The target was a STAS domain-containing protein from Candidatus Muproteobacteria, possibly a single domain of the full protein. Its binding site was mostly helical, with a hydrophobic surface bordered by polar and charged side chains.

Target sequence: MDSVRAKRRAGETKLVLDSVLDVSRAQALYRTLDQALGQSAPIVMDGSRVERVDTAAVQMLAAFGRAAHERGLKLKWQAPSAALRQAVDLLGLGAMCGFEA

The binder was a nanobody (VHH), starting from this sequence: EVQLVESGGGQVETGGSLRLSCQASGSLLSIYLMAWFRQRPGKEREFVATILIKEDRATYGSSVKGRFTISRDNAKSTVYLQMNSLKPEDTAVYYCYAWQPGSHSWGQGTQVTVSS

In silico complex, binder last:
Amino acid sequence: MDSVRAKRRAGETKLVLDSVLDVSRAQALYRTLDQALGQSAPIVMDGSRVERVDTAAVQMLAAFGRAAHERGLKLKWQAPSAALRQAVDLLGLGAMCGFEA
Amino acid sequence: EVQLVESGGGQVETGGSLRLSCQASGSLLSIYLMAWFRQRPGKEREFVATILIKEDRATYGSSVKGRFTISRDNAKSTVYLQMNSLKPEDTAVYYCYAWQPGSHSWGQGTQVTVSS
Repeated sequence: MDSVRAKRRAGETKLVLDSVLDVSRAQALYRTLDQALGQSAPIVMDGSRVERVDTAAVQMLAAFGRAAHERGLKLKWQAPSAALRQAVDLLGLGAMCGFEA
Repeated sequence: EVQLVESGGGQVETGGSLRLSCQASGSLLSIYLMAWFRQRPGKEREFVATILIKEDRATYGSSVKGRFTISRDNAKSTVYLQMNSLKPEDTAVYYCYAWQPGSHSWGQGTQVTVSS
């Protein structure tokens, strides 16, 4: 099962995260995030379906957020789920992931 | 491309300790995230530990939390995995992984065998 799907529309890349973001899906997540960074287009992260996320996945999203920022790519979150927000807040990685305050 | 070389594997008794090393080519500061994964006999590769290099922030798999510690030494361009209180279930090939934008790398792996 893929942890994320990417779509390209109107000059942006939309990534739709799956309901389970855990270590068993880490390699597919890395690959999809890395491909999105290579598109040089604004990135929209749809986190609305995320029901379960482990701390390793949050760290991966944080590293991705830093990479997007350093490349000057706009990154925004569309409807991060309560589970995702809670996990990100617990680790204090909201700003790095690109969550607005 | 970042080259990764693991070392420090070997045989150890239950309850013992080992320290794995993963030396990266070039500066660790260009790497965003490093991780240790392992593959137990007959199993899929699974997550062990991660570290955000710049932030020096680590997370662990539930089966190793409290027993394993990931750390970095920027001067030696090396990430370590200190493994304490080893169990037979920790027997696996341990792989180092590094990610940075546009690139990811795996090491060749180092065998850890924990005997009863």

All structures and binding outcomes described here were computed, and none was measured. Residues are numbered sequentially along each chain, without an antibody numbering scheme.

In the starting design, which was the first lead, Y32 and L33 of CDR1 lay against the target helix carrying Q59, A63 and R66. CDR2 met the same helix and reached target L93 and M96, while CDR3 extended to target Y30, D34, L37 and R71. Framework residue F47 covered target V23 and A56.

Following Y32R, the complex was predicted to be far less stable. The CDR1 tyrosine had rested against target A63, R66, A67 and E70 and hydrogen-bonded to E70. With arginine there, the nanobody could not be placed reliably. Arginine might seem a good partner for a glutamate, but it gave up the aromatic ring and would have brought positive charge near target R66, either of which could have hurt.

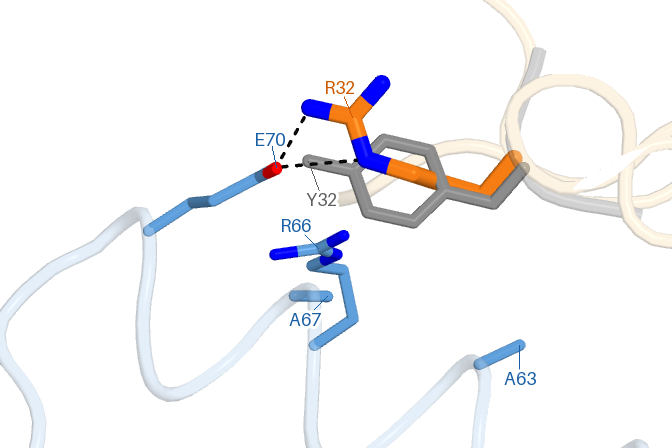
Y32R beside target A63, R66, A67 and E70, with the old side chain in gray, the new one in orange and target residues in blue. Throughout, dashed lines are the polar contacts of just the one model drawn; only those that persist from model to model count as bonds in the text.

The R57I+P101V substitutions reduced predicted affinity for the target. In CDR2, I57 kept the backbone hydrogen bond to target Q59 but lost the arginine's bond to the backbone of target L91. In CDR3, proline had touched target A67 and R71, whereas valine reached only R71. Binder Y32 also lost its packing against target E70. Gains elsewhere, including a salt bridge from binder E55 to target R66, evidently did not compensate, and the cost could not be assigned to either mutation alone.

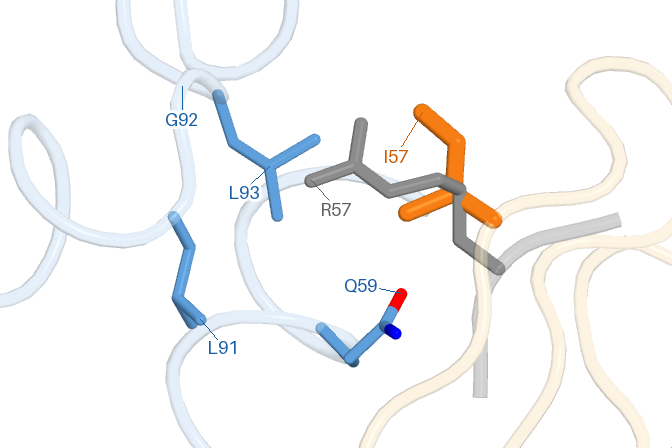
R57I shown with target Q59, L91, G92 and L93.

I'd call L29Y+P101N a predicted loser for binding the target. L29 in CDR1 had only grazed target R66, and tyrosine found no lasting contact. N101 exchanged the proline's packing against target A67 and R71 for a hydrogen bond to R71, while binder Y32 exchanged its packing on target R66 for a backbone hydrogen bond. Exposed hydrogen bonds compete with water, so these may have been poor replacements for close packing.

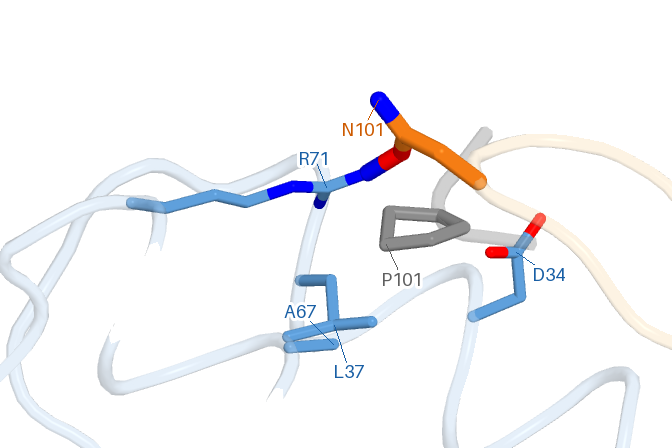
P101N shown with target D34, L37, A67 and R71.

By the model's reckoning, the Y32I+S103A variant was a far weaker binder than the current lead. No dependable bound arrangement emerged. S103 in CDR3 had only brushed target D34, which made the change at Y32 the likelier cause, though the pair did not isolate it. Isoleucine is hydrophobic, but it has neither a flat ring to lay along the helix nor a hydroxyl for target E70.

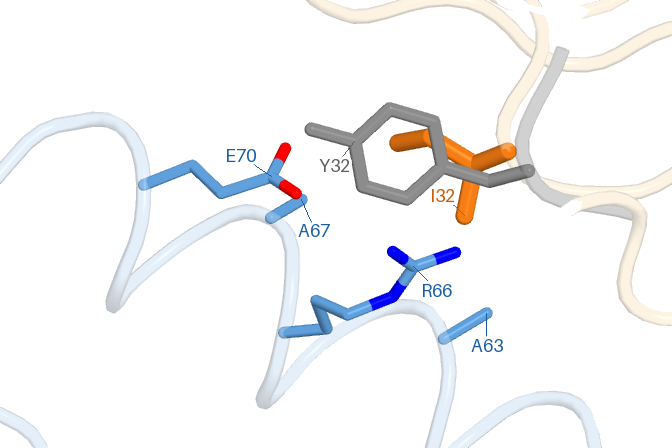
Y32I beside target A63, R66, A67 and E70.

Following L29A, predicted binding was essentially unaltered. The leucine's faint contact with target R66 disappeared, and binder E55 formed a salt bridge to that arginine. Since most of the side chain could be removed without apparent cost, this CDR1 position probably contributed little to the interface. The mutation was not carried forward.

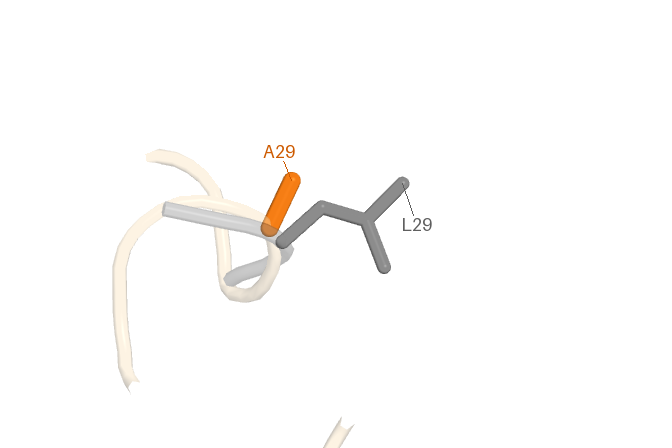
L29A, with no target residue near enough to be drawn.

With Y32D+L52P, the modelled complex was much less stable, and its geometry was uncertain. Aspartate replaced the CDR1 ring with a short acidic group that could repel target E70. In CDR2, proline removed a leucine that had packed against target Q59, A63 and L93, and it may also have distorted the backbone. Either mutation might have been enough to explain the loss.

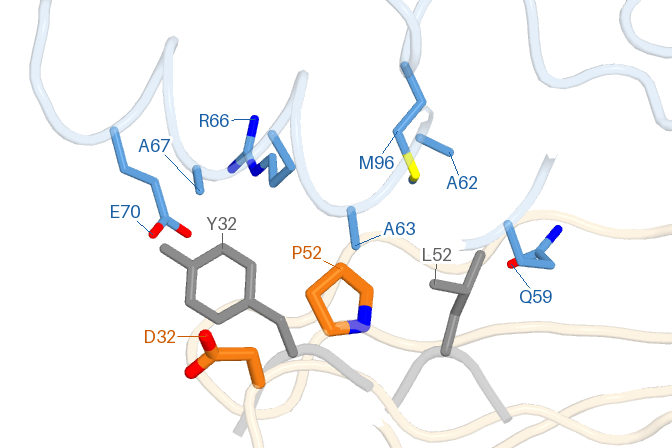
Y32D+L52P shown with target Q59, A62, A63, R66, A67, E70 and M96.

The E55R substitution sharply reduced predicted affinity. The CDR2 glutamate had leaned on target M96, and with arginine no trustworthy complex was obtained. E55 had also paired with target R66 in several earlier variants. Reversing its charge therefore probably crowded positive groups together, particularly as binder K54 already sat close to R66.

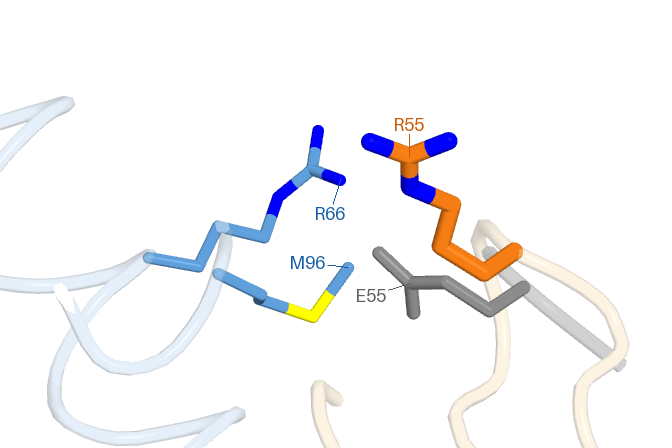
E55R beside target R66 and M96.

I'd call G102Y a predicted winner for binding the target, and it became the current lead. Glycine at this CDR3 position had offered only a backbone hydrogen bond to target D34. Tyrosine preserved that bond, packed against target D34, L37 and G38, and hydrogen-bonded to the backbone of G38. A glycine in a helix leaves the main chain accessible, which plausibly let the ring settle close. These gains apparently outweighed the loss of binder P101's contact with target A67.

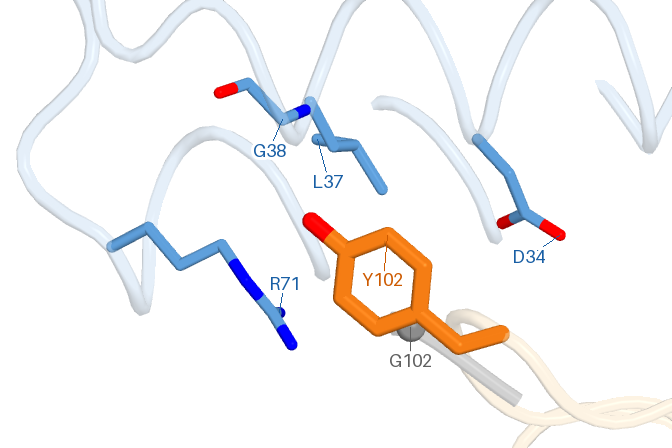
G102Y shown with target D34, L37, G38 and R71.

By the model's reckoning, L33I+R57I bound more strongly than the current lead, and both mutations were kept alongside G102Y. In CDR1, I33 retained the leucine's contacts with target Q59, M60 and A63 and added target Y30. I57 kept its backbone hydrogen bond to target Q59 but gave up the arginine's contacts, which in this lead were with target G92 and L93. Binder T59 also lost a hydrogen bond to target Q59, and binder W106 left target Q27. A better fit of isoleucine's branched shape at position 33 was a plausible explanation, although neither mutation was tested alone.

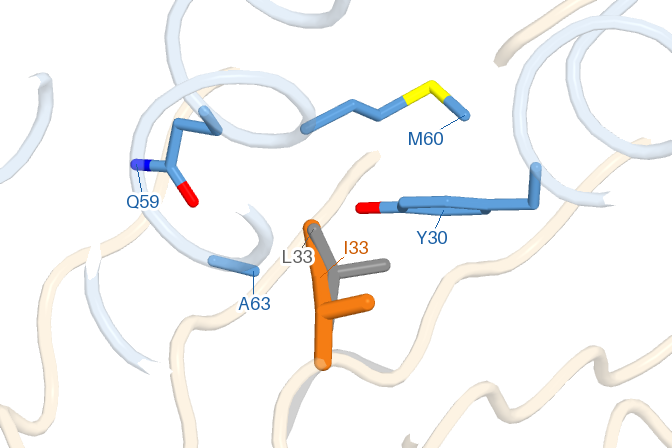
L33I among target Y30, Q59, M60 and A63.

Following K54M+S103D, computed binding was greatly reduced. Methionine in CDR2 still packed against target R66 and removed the lysine's like charge, while D103 in CDR3 touched target D34 as lightly as serine had. These contacts did not explain the drop. Repulsion between the aspartates was one possibility, but a useful role for K54 could not be excluded.

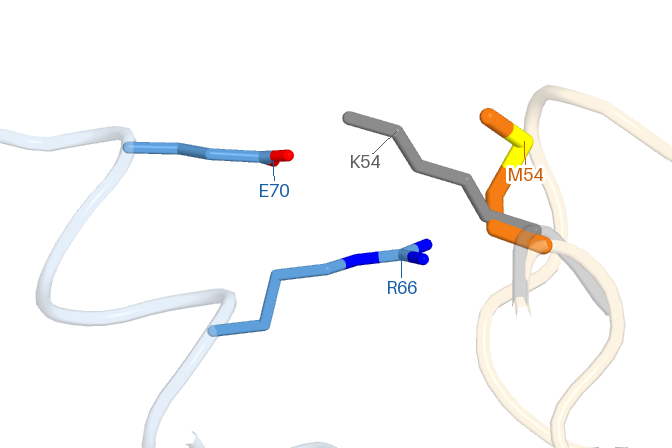
K54M beside target R66 and E70.

After Y102L, the complex was predicted to be far less stable. Leucine kept the backbone hydrogen bond to target D34 and still packed against D34 and L37. It no longer reached target G38, however, and could not make the tyrosine's hydrogen bonds to the backbone of L37 and G38. Binder P101 also shifted from target R71 to A67, and binder Y32 lost packing against target E70. Hydrophobic bulk alone thus seemed insufficient here, with tyrosine's length and hydroxyl the likely advantages.

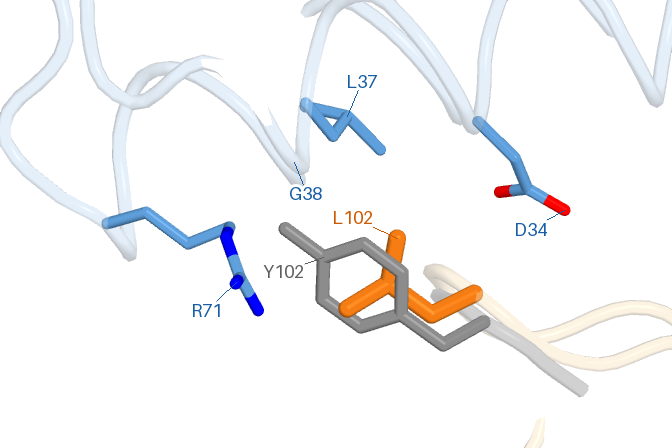
Y102L shown with target D34, L37, G38 and R71.

The H104Q substitution enhanced predicted affinity and was carried into the current lead. The CDR3 histidine had packed against target Q27 and hydrogen-bonded to it. Glutamine kept the packing, directed its hydrogen bond to the backbone of Q27, and also touched target Y30. Its flexible, amide-tipped side chain may have fitted this helix better than a rigid ring, enough to offset a lost hydrogen bond between binder T50 and target Q59.

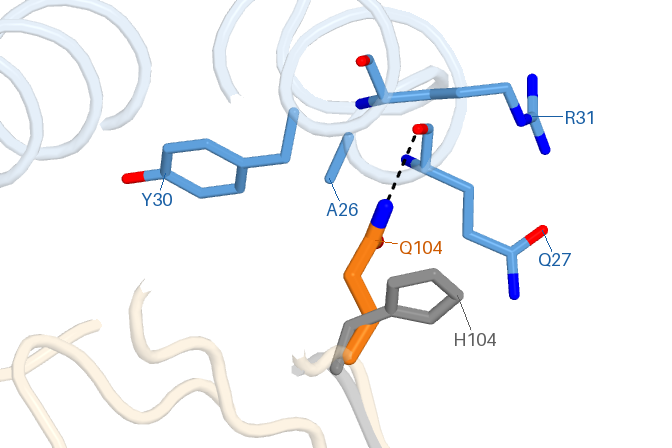
H104Q beside target A26, Q27, Y30 and R31.

I'd call Y32L+I51V a loser by a wide margin in predicted binding. The variant had no reliable placement on the target. I51 in CDR2 had made only marginal contact with target Q59, and valine was a conservative replacement, though an effect on the nanobody's own packing remained possible. Suspicion fell mainly on position 32, where leucine could supply neither the aromatic face nor the hydrogen bond to target E70.

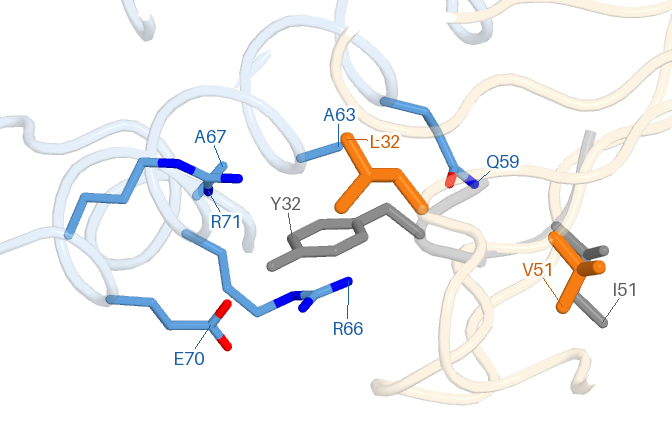
Y32L+I51V shown with target Q59, A63, R66, A67, E70 and R71.

The model rated the D56G variant about as good a binder as the current lead, which stayed unchanged. Neither aspartate nor glycine at this CDR2 position made a persistent contact with the target, consistent with the neutral result. Nearby, binder T59 lost its hydrogen bond to target T55 and its packing on A56 but gained target L91, apparently at little net cost.

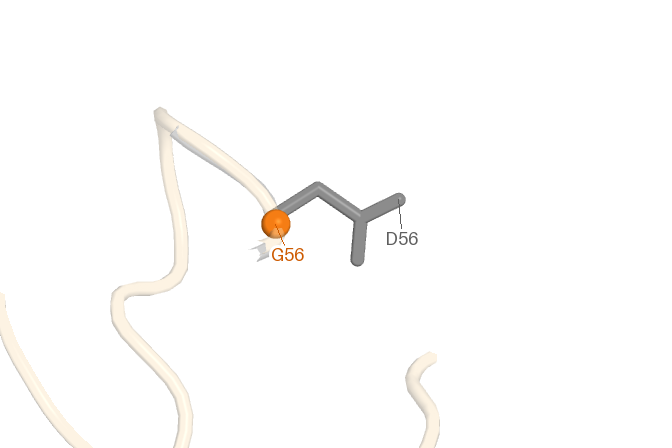
D56G, with no target residue close enough to appear.

Following Y32W, predicted binding was severely reduced, and no credible bound structure was found. Tryptophan is aromatic and can donate a hydrogen bond, but it is bulkier than tyrosine and holds its donor in a different place. Together with the other replacements of Y32, this suggested that the surface around target A63, R66, A67 and E70 suited tyrosine's particular shape and hydroxyl position.

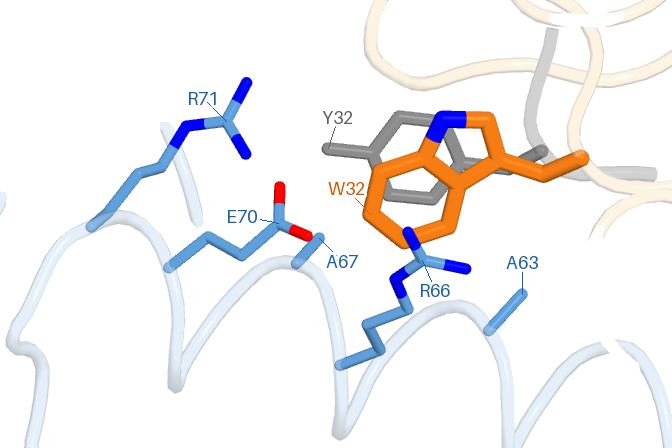
Y32W beside target A63, R66, A67, E70 and R71.

With Y97F, the modelled complex was about equally stable, and the current lead kept its tyrosine. Phenylalanine at the base of CDR3 still packed against target Y30 but no longer touched A26. Elsewhere, binder T50 regained its hydrogen bond to target Q59, while binder T59 lost its bond to target T55 and its contact with A56. The hydroxyl of Y97 therefore looked dispensable as long as the ring remained.

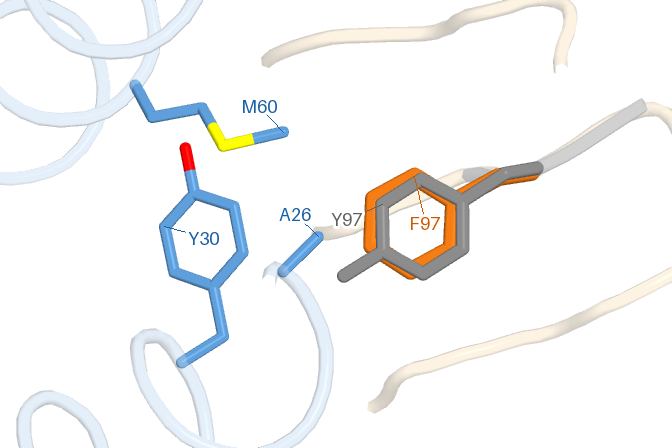
Y97F shown with target A26, Y30 and M60.

The P101D substitution greatly reduced expected affinity, leaving the binding mode unresolved. In the current lead, this CDR3 proline packed against target L37 and R71. Aspartate could in principle have paired with R71, but it would also have put a charge beside the target's hydrophobic L37 and near its acidic D34. Losing proline's rigidity may additionally have loosened the loop that presented binder Y102.

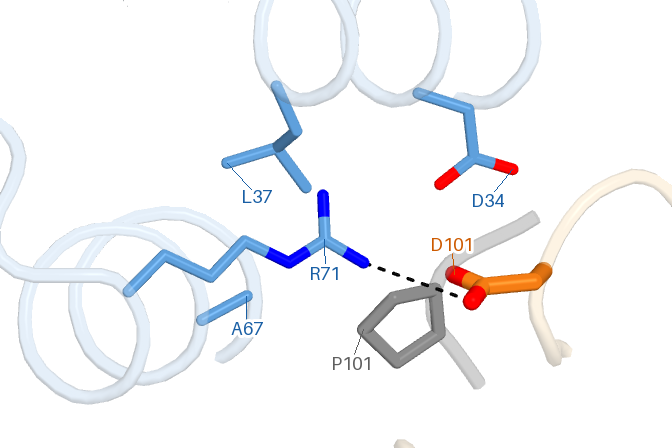
P101D among target D34, L37, A67 and R71.

I'd call I33P a heavy loser for predicted binding. Isoleucine had nestled against target Y30, Q59, M60 and A63, whereas the proline variant could not be positioned with any certainty. Proline has less reach, lacks a backbone NH and restricts the main chain, so it probably sacrificed this packing and may have displaced the neighboring binder Y32 too.

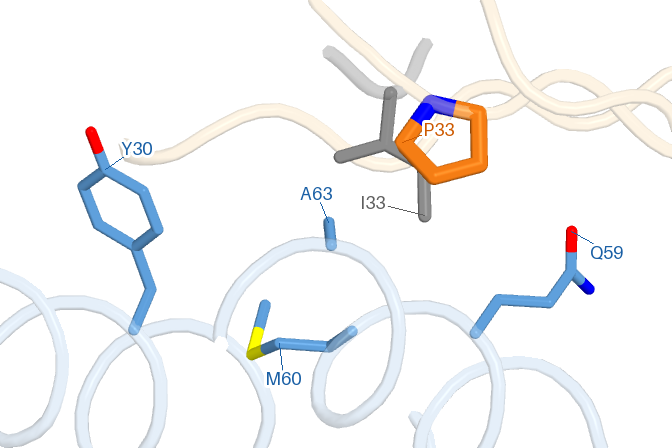
I33P among target Y30, Q59, M60 and A63.

The best design overall carried L33I+R57I+G102Y+H104Q. It was predicted to bind far better than the starting nanobody, and its interface was modelled with confidence.

Final sequence: EVQLVESGGGQVETGGSLRLSCQASGSLLSIYIMAWFRQRPGKEREFVATILIKEDIATYGSSVKGRFTISRDNAKSTVYLQMNSLKPEDTAVYYCYAWQPYSQSWGQGTQVTVSS

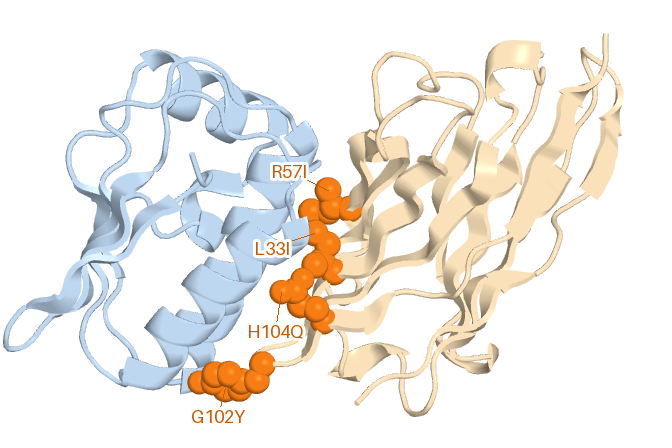
The whole final complex, with the target in pale blue, the binder in pale orange and the side chains that differ from the start as orange spheres.

For this target, the predictions favored a hydrophobic center with well-placed hydrogen bonds around it. In CDR1, that meant tyrosine at position 32, lying along the helix and bonding to target E70, and a branched aliphatic residue at 33, where isoleucine spanned target Y30, M60 and A63. In CDR3, they favored proline at 101 against target L37 and R71, tyrosine at 102 reaching the backbone of target L37 and G38, and glutamine at 104 against target Q27 and Y30. Either tyrosine or phenylalanine served at 97. Binder F37, F47, L52, T59 and W99 supplied further packing, although none was mutated on its own. Binder positions 29 and 56 tolerated smaller residues, and 57 did not have to be arginine.

The predictions argued against replacing binder Y32 or P101, shortening Y102 to leucine, putting proline at 33, or reversing the charge of E55 near target R66. They also disfavored K54M+S103D as a pair. Where they rewarded a single mutation, it kept the position's existing target partner and extended its reach to the adjoining helical surface.